Researcher: The target is a DUF3077 domain-containing protein from Pseudomonas: MVKKLVPDPPVFSLSSRGSTIDCHETQLAHVSDLLRCAGATVYEGGDALNGQQRDLIMASMHLISQAQGVIDQMLDRMSQSTR

The starting design is an 83-residue minibinder: NPMKKIKKMIKSIQKILSVAIAIIGENPDLSLEKLQNLYNSLKNMRDAFKKVFKDDDSEEVKEIRAAFEYLLKELEEKIKAKQ

Here is the predicted structure of the unmutated complex.
């Protein structure tokens, strides 16, 4: 019965541009590159790699891997829709 | 400089979470398996983040804590909807 208002996501503003399929493909490739760079920066910060920092780096890399898999599927769908 | 490394790590985590928010919001058709994998990865990352930054009350860390809880709630709701 109640149509719940969807709360705004926290503002990290990836969606501020309004994505479409064609513009989205370029933005998705850029986002995948940002993820790779962000992972490298997290890894760089763990130079001494104590147990807690190592756990954070490993968990971050796992999330990045999952997110990149989703992005790859989105890109594949875009490629298929042009046929 | 340890303060500079910590700021870089926080900024990288913000970017990773921004991407996660966007791809989960832009993909209503994520499979139950993908949602569960994202949830587990995100939960592990949140738990590791809490340990590394447990004594940090900066606004940036508070925002990251809120982003983790937002994402976990979104994923939990989407998982429930598919069960």
């Amino acid at each position: 019965m109640v149509k719940k208002l969807v709360p705004d996501p926290p503002v990290f503003s990836l969606s501020s541009r309004g994505s479409t399929i064609d513009c989205h493909e370029t933005q998705l490739a850029h986002v995948s590159d940002l993820l790779r760079c962000a992972g490298a920066t997290v890894y760089e910060g763990g130079d001494a790699l104590n147990g807690q920092q190592r756990d954070l780096i490993m968990a971050s890399m796992h999330l990045i891997s999952q997110a990149q898999g989703v992005i790859d599927q989105m890109l594949d769908r875009m490629s298929q829709s042009t046929r | 400089n340890p303060m500079k490394k910590i700021k870089k790590m926080i900024k990288s985590i913000q970017k990773i979470l921004s991407v996660a928010i966007a791809i989960i919001g832009e993909n209503p058709d994520l499979s139950l398996e993908k949602l569960q994998n994202l949830y587990n990865s995100l939960k592990n990352m949140r738990d590791a983040f809490k340990k590394v930054f447990k004594d940090d009350d900066s606004e940036e860390v508070k925002e990251i804590r809120a982003a983790f809880e937002y994402l976990l709630k979104e994923l939990e709701e989407k998982i429930k909807a598919k069960q």

Where does it sit?

Modeller: Mainly, its first two helices lie against a helical face of the target, where greasy residues such as L35, L56, L63, I64 and V70 mix with polar ones like Q53 and Q66. It also meets the target's N-terminal stretch. Every structure and outcome here is a computed prediction, with no laboratory measurement behind it.

Researcher: What does P2N+L30T do to the binder's affinity?

Modeller: It raises predicted affinity, so this mutant becomes the incumbent, our best design so far. Binder P2, at the start of helix 1, has no steady contact, whereas asparagine grazes target A48, L49 and Q53. Loop residue 30 loosens its hold on target V70. The pose shifts: binder I6 reaches target Q53, I10 takes over target L56 from I13, and I13 moves to target I64. That reseating may explain the gain, but neither swap can be credited alone.

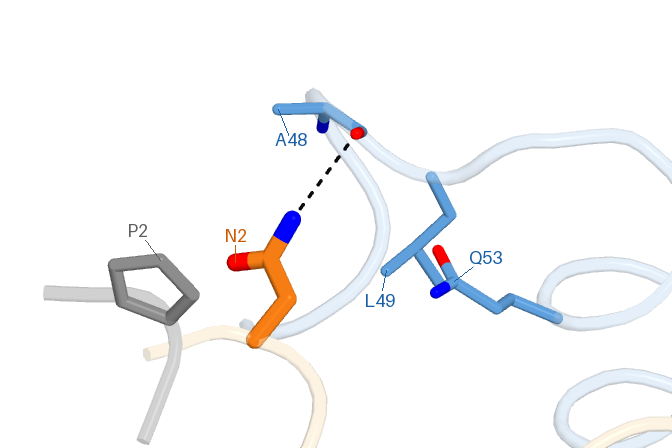
P2N near target A48, L49 and Q53, the old binder laid onto the new pose, with the old side chain gray, the new orange and the target blue. These views use one predicted model apiece and draw its polar contacts as dashes; only those that persist from model to model count as bonds in the text.

Researcher: Hypothetically, would N2I+K34W make binding worse or better?

Modeller: Far worse, by prediction. Isoleucine settles against target L49. On helix 2, tryptophan covers target G69, V70 and Q73 but lacks the lysine's hydrogen bond to Q73. Binder S41 also loses its bond to target Q66, and binder I24 leaves target I71. The extra greasy contact apparently cannot repay those losses.

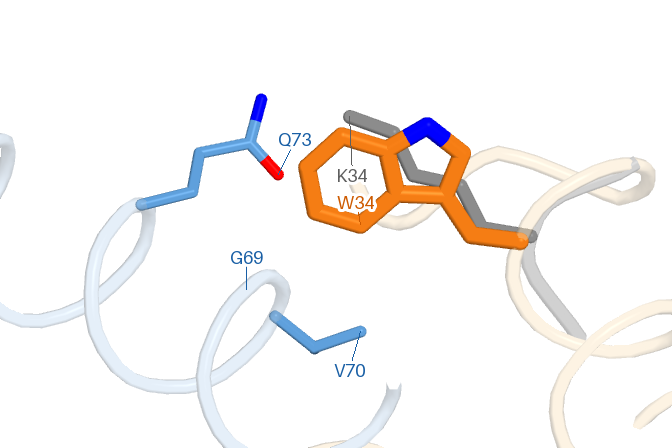
K34W with target G69, V70 and Q73, the old binder laid onto the new pose.

Researcher: Say whether L38Q+V52T hurts or helps.

Modeller: It hurts predicted binding badly, leaving no reliable placement. In the incumbent's helix 2, L38 rests against target Q66 and A67, and V52 against target Q52, Q53 and L56. Both swaps put polar groups into nonpolar packing, where shedding water is probably costly.

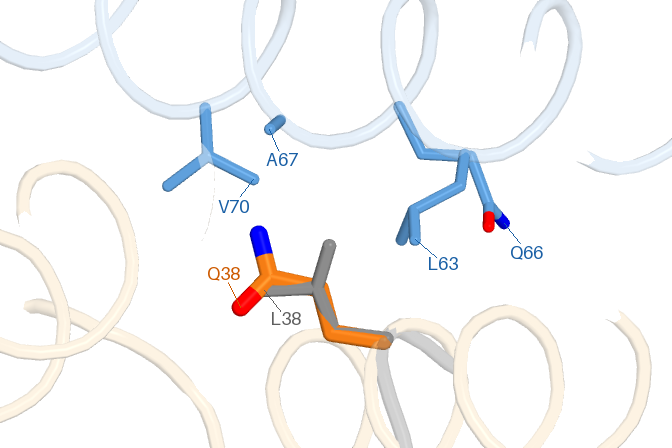
L38Q laid onto the earlier pose, with target L63, Q66, A67 and V70.

Researcher: What does M9F+I24W+L42I do to affinity?

Modeller: Predicted affinity drops sharply, and the docking becomes uncertain. The incumbent's M9 lies against target V42 and I57, its I24 against target A67, V70 and I71, and its L42 against target L63. The replacements are all hydrophobic, so shape is the likelier problem, perhaps the bulky rings.

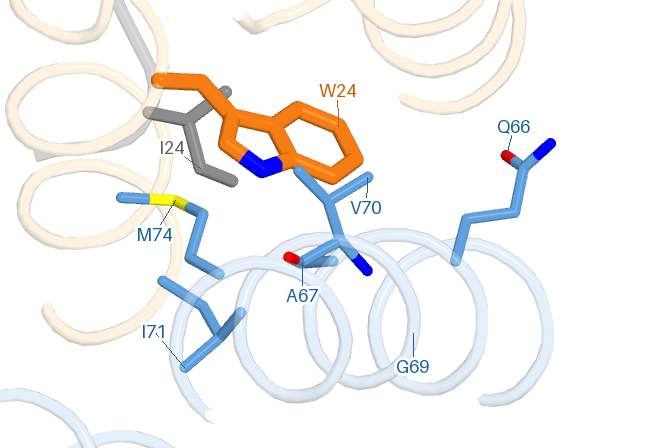
I24W laid onto the earlier pose, with target Q66, A67, G69, V70, I71 and M74.

Researcher: Would N2V+E26K+K34R make it worse or better?

Modeller: Much worse in the model, with no trustworthy pose. Binder N2 only skims the target, and E26, at the end of helix 1, just brushes target I21. Arginine keeps the charge of binder K34 but might not reproduce its bond to target Q73. The contacts don't single out a cause.

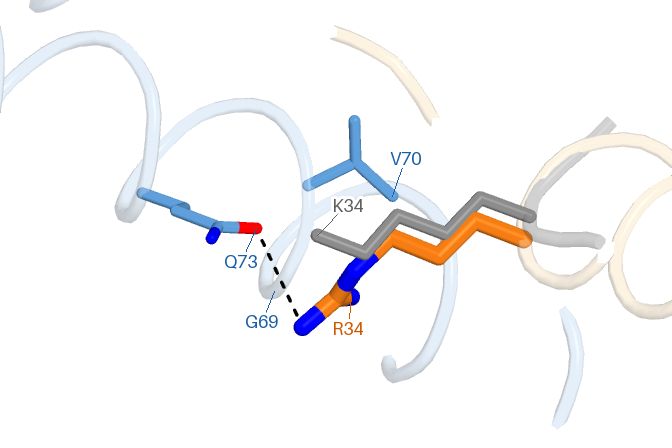
K34R with target G69, V70 and Q73.

Researcher: Does I24V+L42M hurt or help?

Modeller: It is predicted to hurt greatly, and no convincing complex forms. Valine shortens the side chain that fills the target's A67, V70 and I71 patch, while methionine changes the shape facing target L63. Both are conservative swaps, suggesting that at least one position is particular about fit.

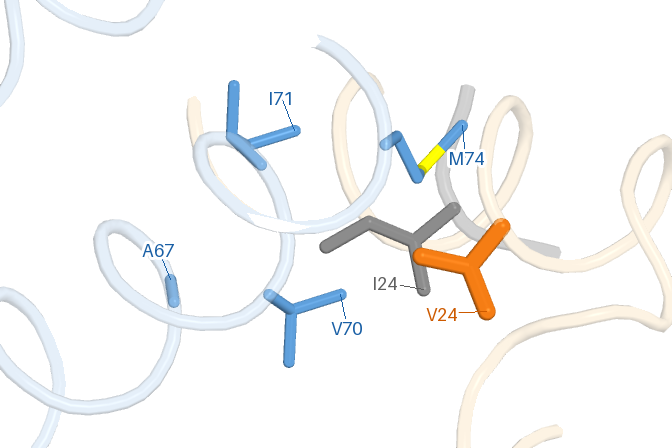
I24V with target A67, V70, I71 and M74.

Researcher: How does I23K+L42A affect affinity?

Modeller: It raises computed affinity, giving a new incumbent. Binder I23, late in helix 1, contacts target Q27, L28 and M74. Lysine gives up M74, keeps the others and hydrogen-bonds to Q27, so this spot may suit a polar tip. Alanine at 42 still reaches target L63, and binder A20 gains target L35, perhaps because the helices settle closer.

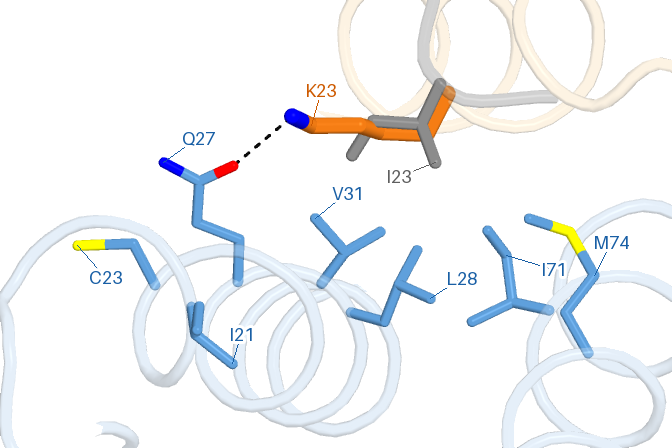
I23K with target I21, C23, Q27, L28, V31, I71 and M74.

Researcher: Would I10M+I13V+K23N be worse or better?

Modeller: Better, as modelled, and it takes over as incumbent. All three lie on helix 1. Methionine keeps target L56, valine keeps target I64 but releases V42, and asparagine keeps target L28 without the bond to Q27. That bond is evidently dispensable, though the contacts don't explain the gain.

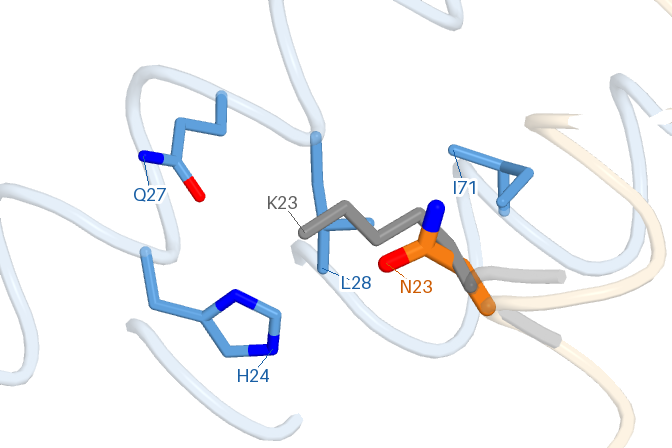
K23N with target H24, Q27, L28 and I71.

Researcher: Say whether N23T+N44H hurts or helps.

Modeller: It hurts predicted binding. Binder residue 23 trades target L28 for I71, while residue 44, on helix 2, only grazes target A59 either way. Threonine branches at its beta carbon, next to the backbone, which may suit this spot less well.

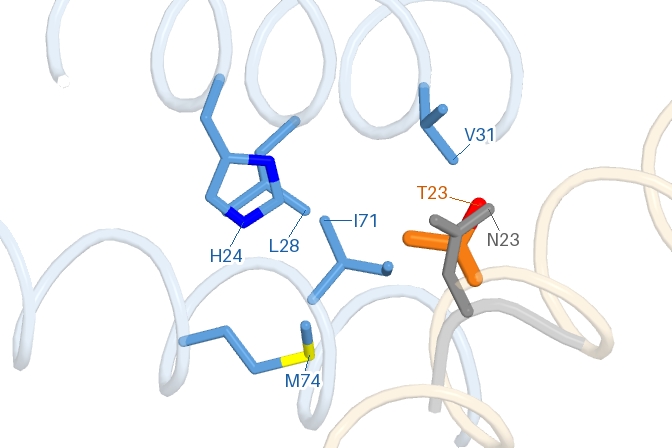
N23T with target H24, L28, V31, I71 and M74.

Researcher: What does N2S+N23I+A48G do to affinity?

Modeller: It lowers it steeply in the prediction. Serine, like asparagine, skims target L49 and Q53. Isoleucine, also beta-branched, makes the same switch from target L28 to I71. Glycine at 48 nearly loses target L56 and may loosen helix 2, so the blame could be shared.

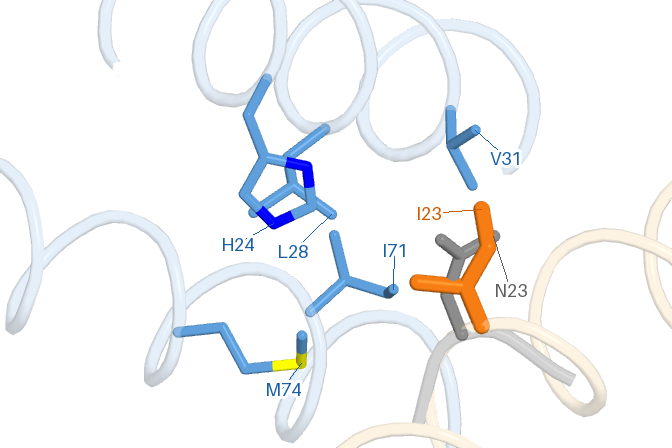
N23I with target H24, L28, V31, I71 and M74.

Researcher: Would M9I+A48F make things worse or better?

Modeller: Far worse, with the prediction unable to settle on a pose. The incumbent's M9 stretches across target V42, G45 and I57, and its A48 sits against target L56. Isoleucine may lack methionine's reach and flexibility, and a rigid ring at 48 may crowd the interface.

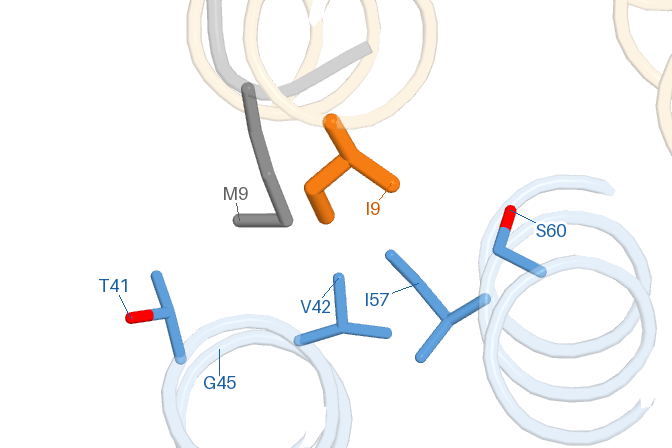
M9I laid onto the earlier pose, with target T41, V42, G45, I57 and S60.

Researcher: Does S41Q+F49V hurt or help?

Modeller: Neither, by prediction, so the incumbent stays. On helix 2, serine touches target L63 and hydrogen-bonds to Q66. Glutamine bonds to the backbone of target A59 instead and lies along H62, L63 and Q66. Valine at 49 largely lets go of target L56, which binder M45 picks up. Gains and losses may cancel.

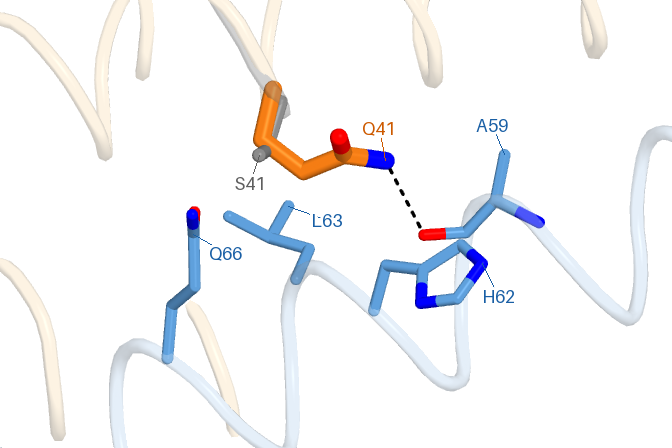
S41Q with target A59, H62, L63 and Q66.

Researcher: What happens to affinity with V13M+M45S+V52L?

Modeller: Predicted affinity falls. Methionine at 13 adds target S60 to I64. Serine at 45 replaces packing against target A59 and S60 with a hydrogen bond to A59's backbone, and leucine at 52 loses target L56. Binder L17 also leaves target I64, I24 leaves target A67, and K34's bond to target Q73 breaks. The new contacts seem a poor exchange.

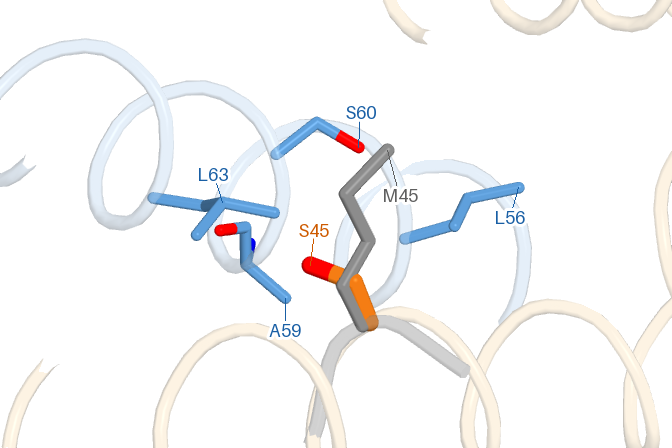
M45S with target L56, A59, S60 and L63.

Researcher: Hypothetically, is N37D+F49Y worse or better?

Modeller: Neither, as computed. Binder residue 37, on helix 2, only brushes target Q66 with or without a charge. Tyrosine keeps the ring against target L56, apparently with room for its hydroxyl.

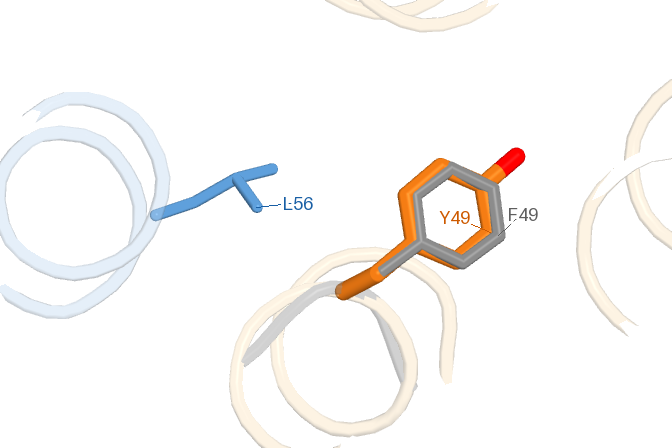
F49Y with target L56.

Researcher: Say whether I6L+A48K hurts or helps.

Modeller: Neither; predicted binding is about level. Leucine, early in helix 1, keeps target Q53 and exchanges L49 for I57. Lysine at 48 keeps target L56 and adds D55. Its flexible chain may preserve the contact while carrying the charge outward.

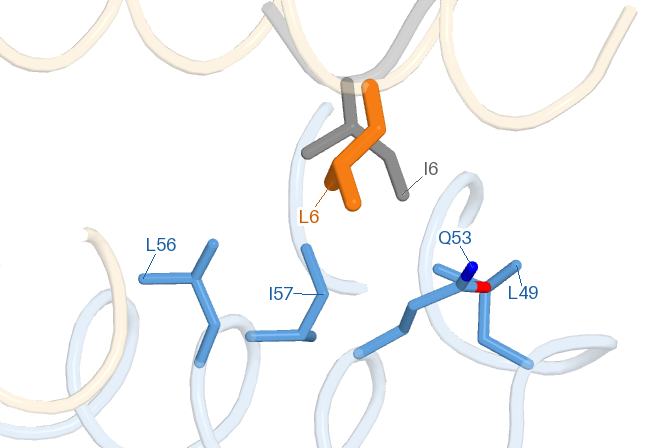
I6L with target L49, Q53, L56 and I57.

Researcher: What does V13P+K51F do to affinity?

Modeller: It lowers modelled affinity severely, and the binder adopts a different pose. Residue 13 moves from target I64 to A38, while residue 51, previously grazing target Q52, lands on target H30. Proline lacks a backbone NH and plausibly distorts helix 1, though the phenylalanine may contribute.

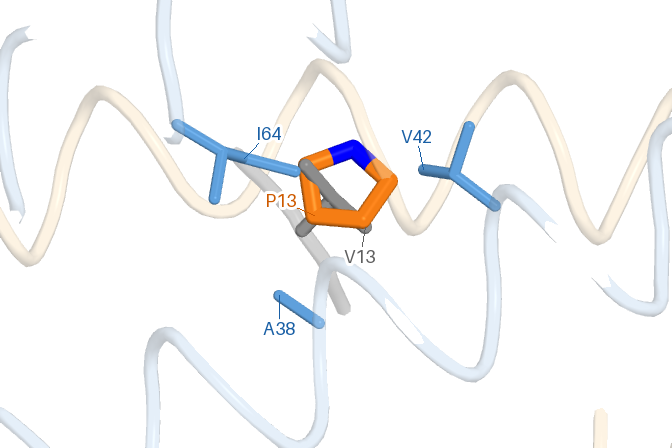
V13P with target A38, V42 and I64.

Researcher: Would N23D+K34H be worse or better?

Modeller: Neither, in the prediction. Aspartate, shaped like asparagine, stays against target L28. Histidine retains both the contact with target V70 and the hydrogen bond to Q73, suggesting those interactions matter more than lysine itself.

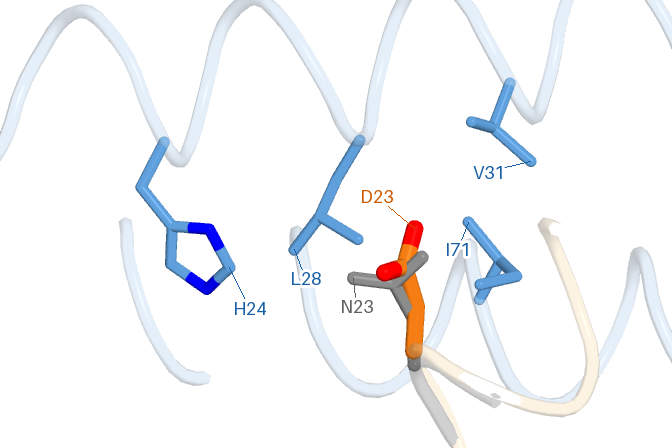
N23D with target H24, L28, V31 and I71.

Researcher: Which design comes out best overall?

Modeller: The incumbent, carrying P2N+I10M+I13V+I23N+L30T+L42A. It is predicted to bind far better than the start, with a confidently modelled interface: NNMKKIKKMMKSVQKILSVAIANIGENPDTSLEKLQNLYNSAKNMRDAFKKVFKDDDSEEVKEIRAAFEYLLKELEEKIKAKQ

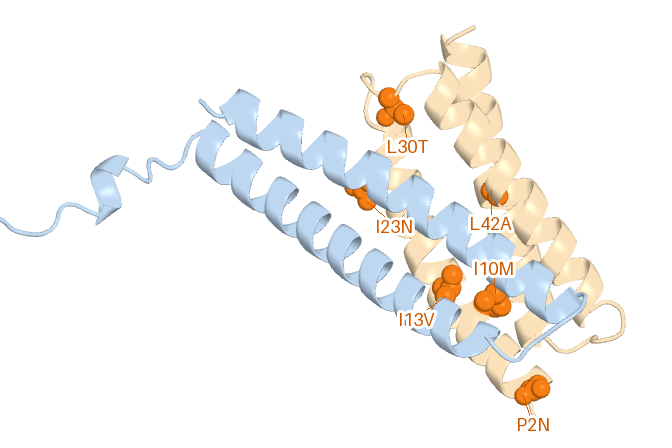
The final complex, target pale blue and binder pale orange, with side chains that differ from the start as orange spheres.

Researcher: So what does this target want from a binder?

Modeller: The predictions favor two helices presenting well-fitted, mostly aliphatic side chains, though the swaps always come in groups, so each preference is an inference. On helix 1, they favor flexible M9 across target V42, G45 and I57, V13 and L17 against target I64, and I24 over target A67, V70 and I71. Position 23, beside target L28, seems to prefer a polar residue without beta branching.

On helix 2, they favor L38 against target Q66 and A67, a small residue at 42 against target L63, and M45 over target A59 and S60. Target L56 is surrounded by binder M10, A48, F49 and V52, with some latitude at 48 and 49. Binder positions 34 and 41 suit side chains that both pack and hydrogen-bond, as K34 does with target Q73 and S41 with target Q66.

The predictions argue against large rings at binder positions 9, 24, 34 and 48, polar replacements at 38, 45 and 52, and proline or glycine within the contacting helices. Even a conservative swap deserves caution where the fit is close.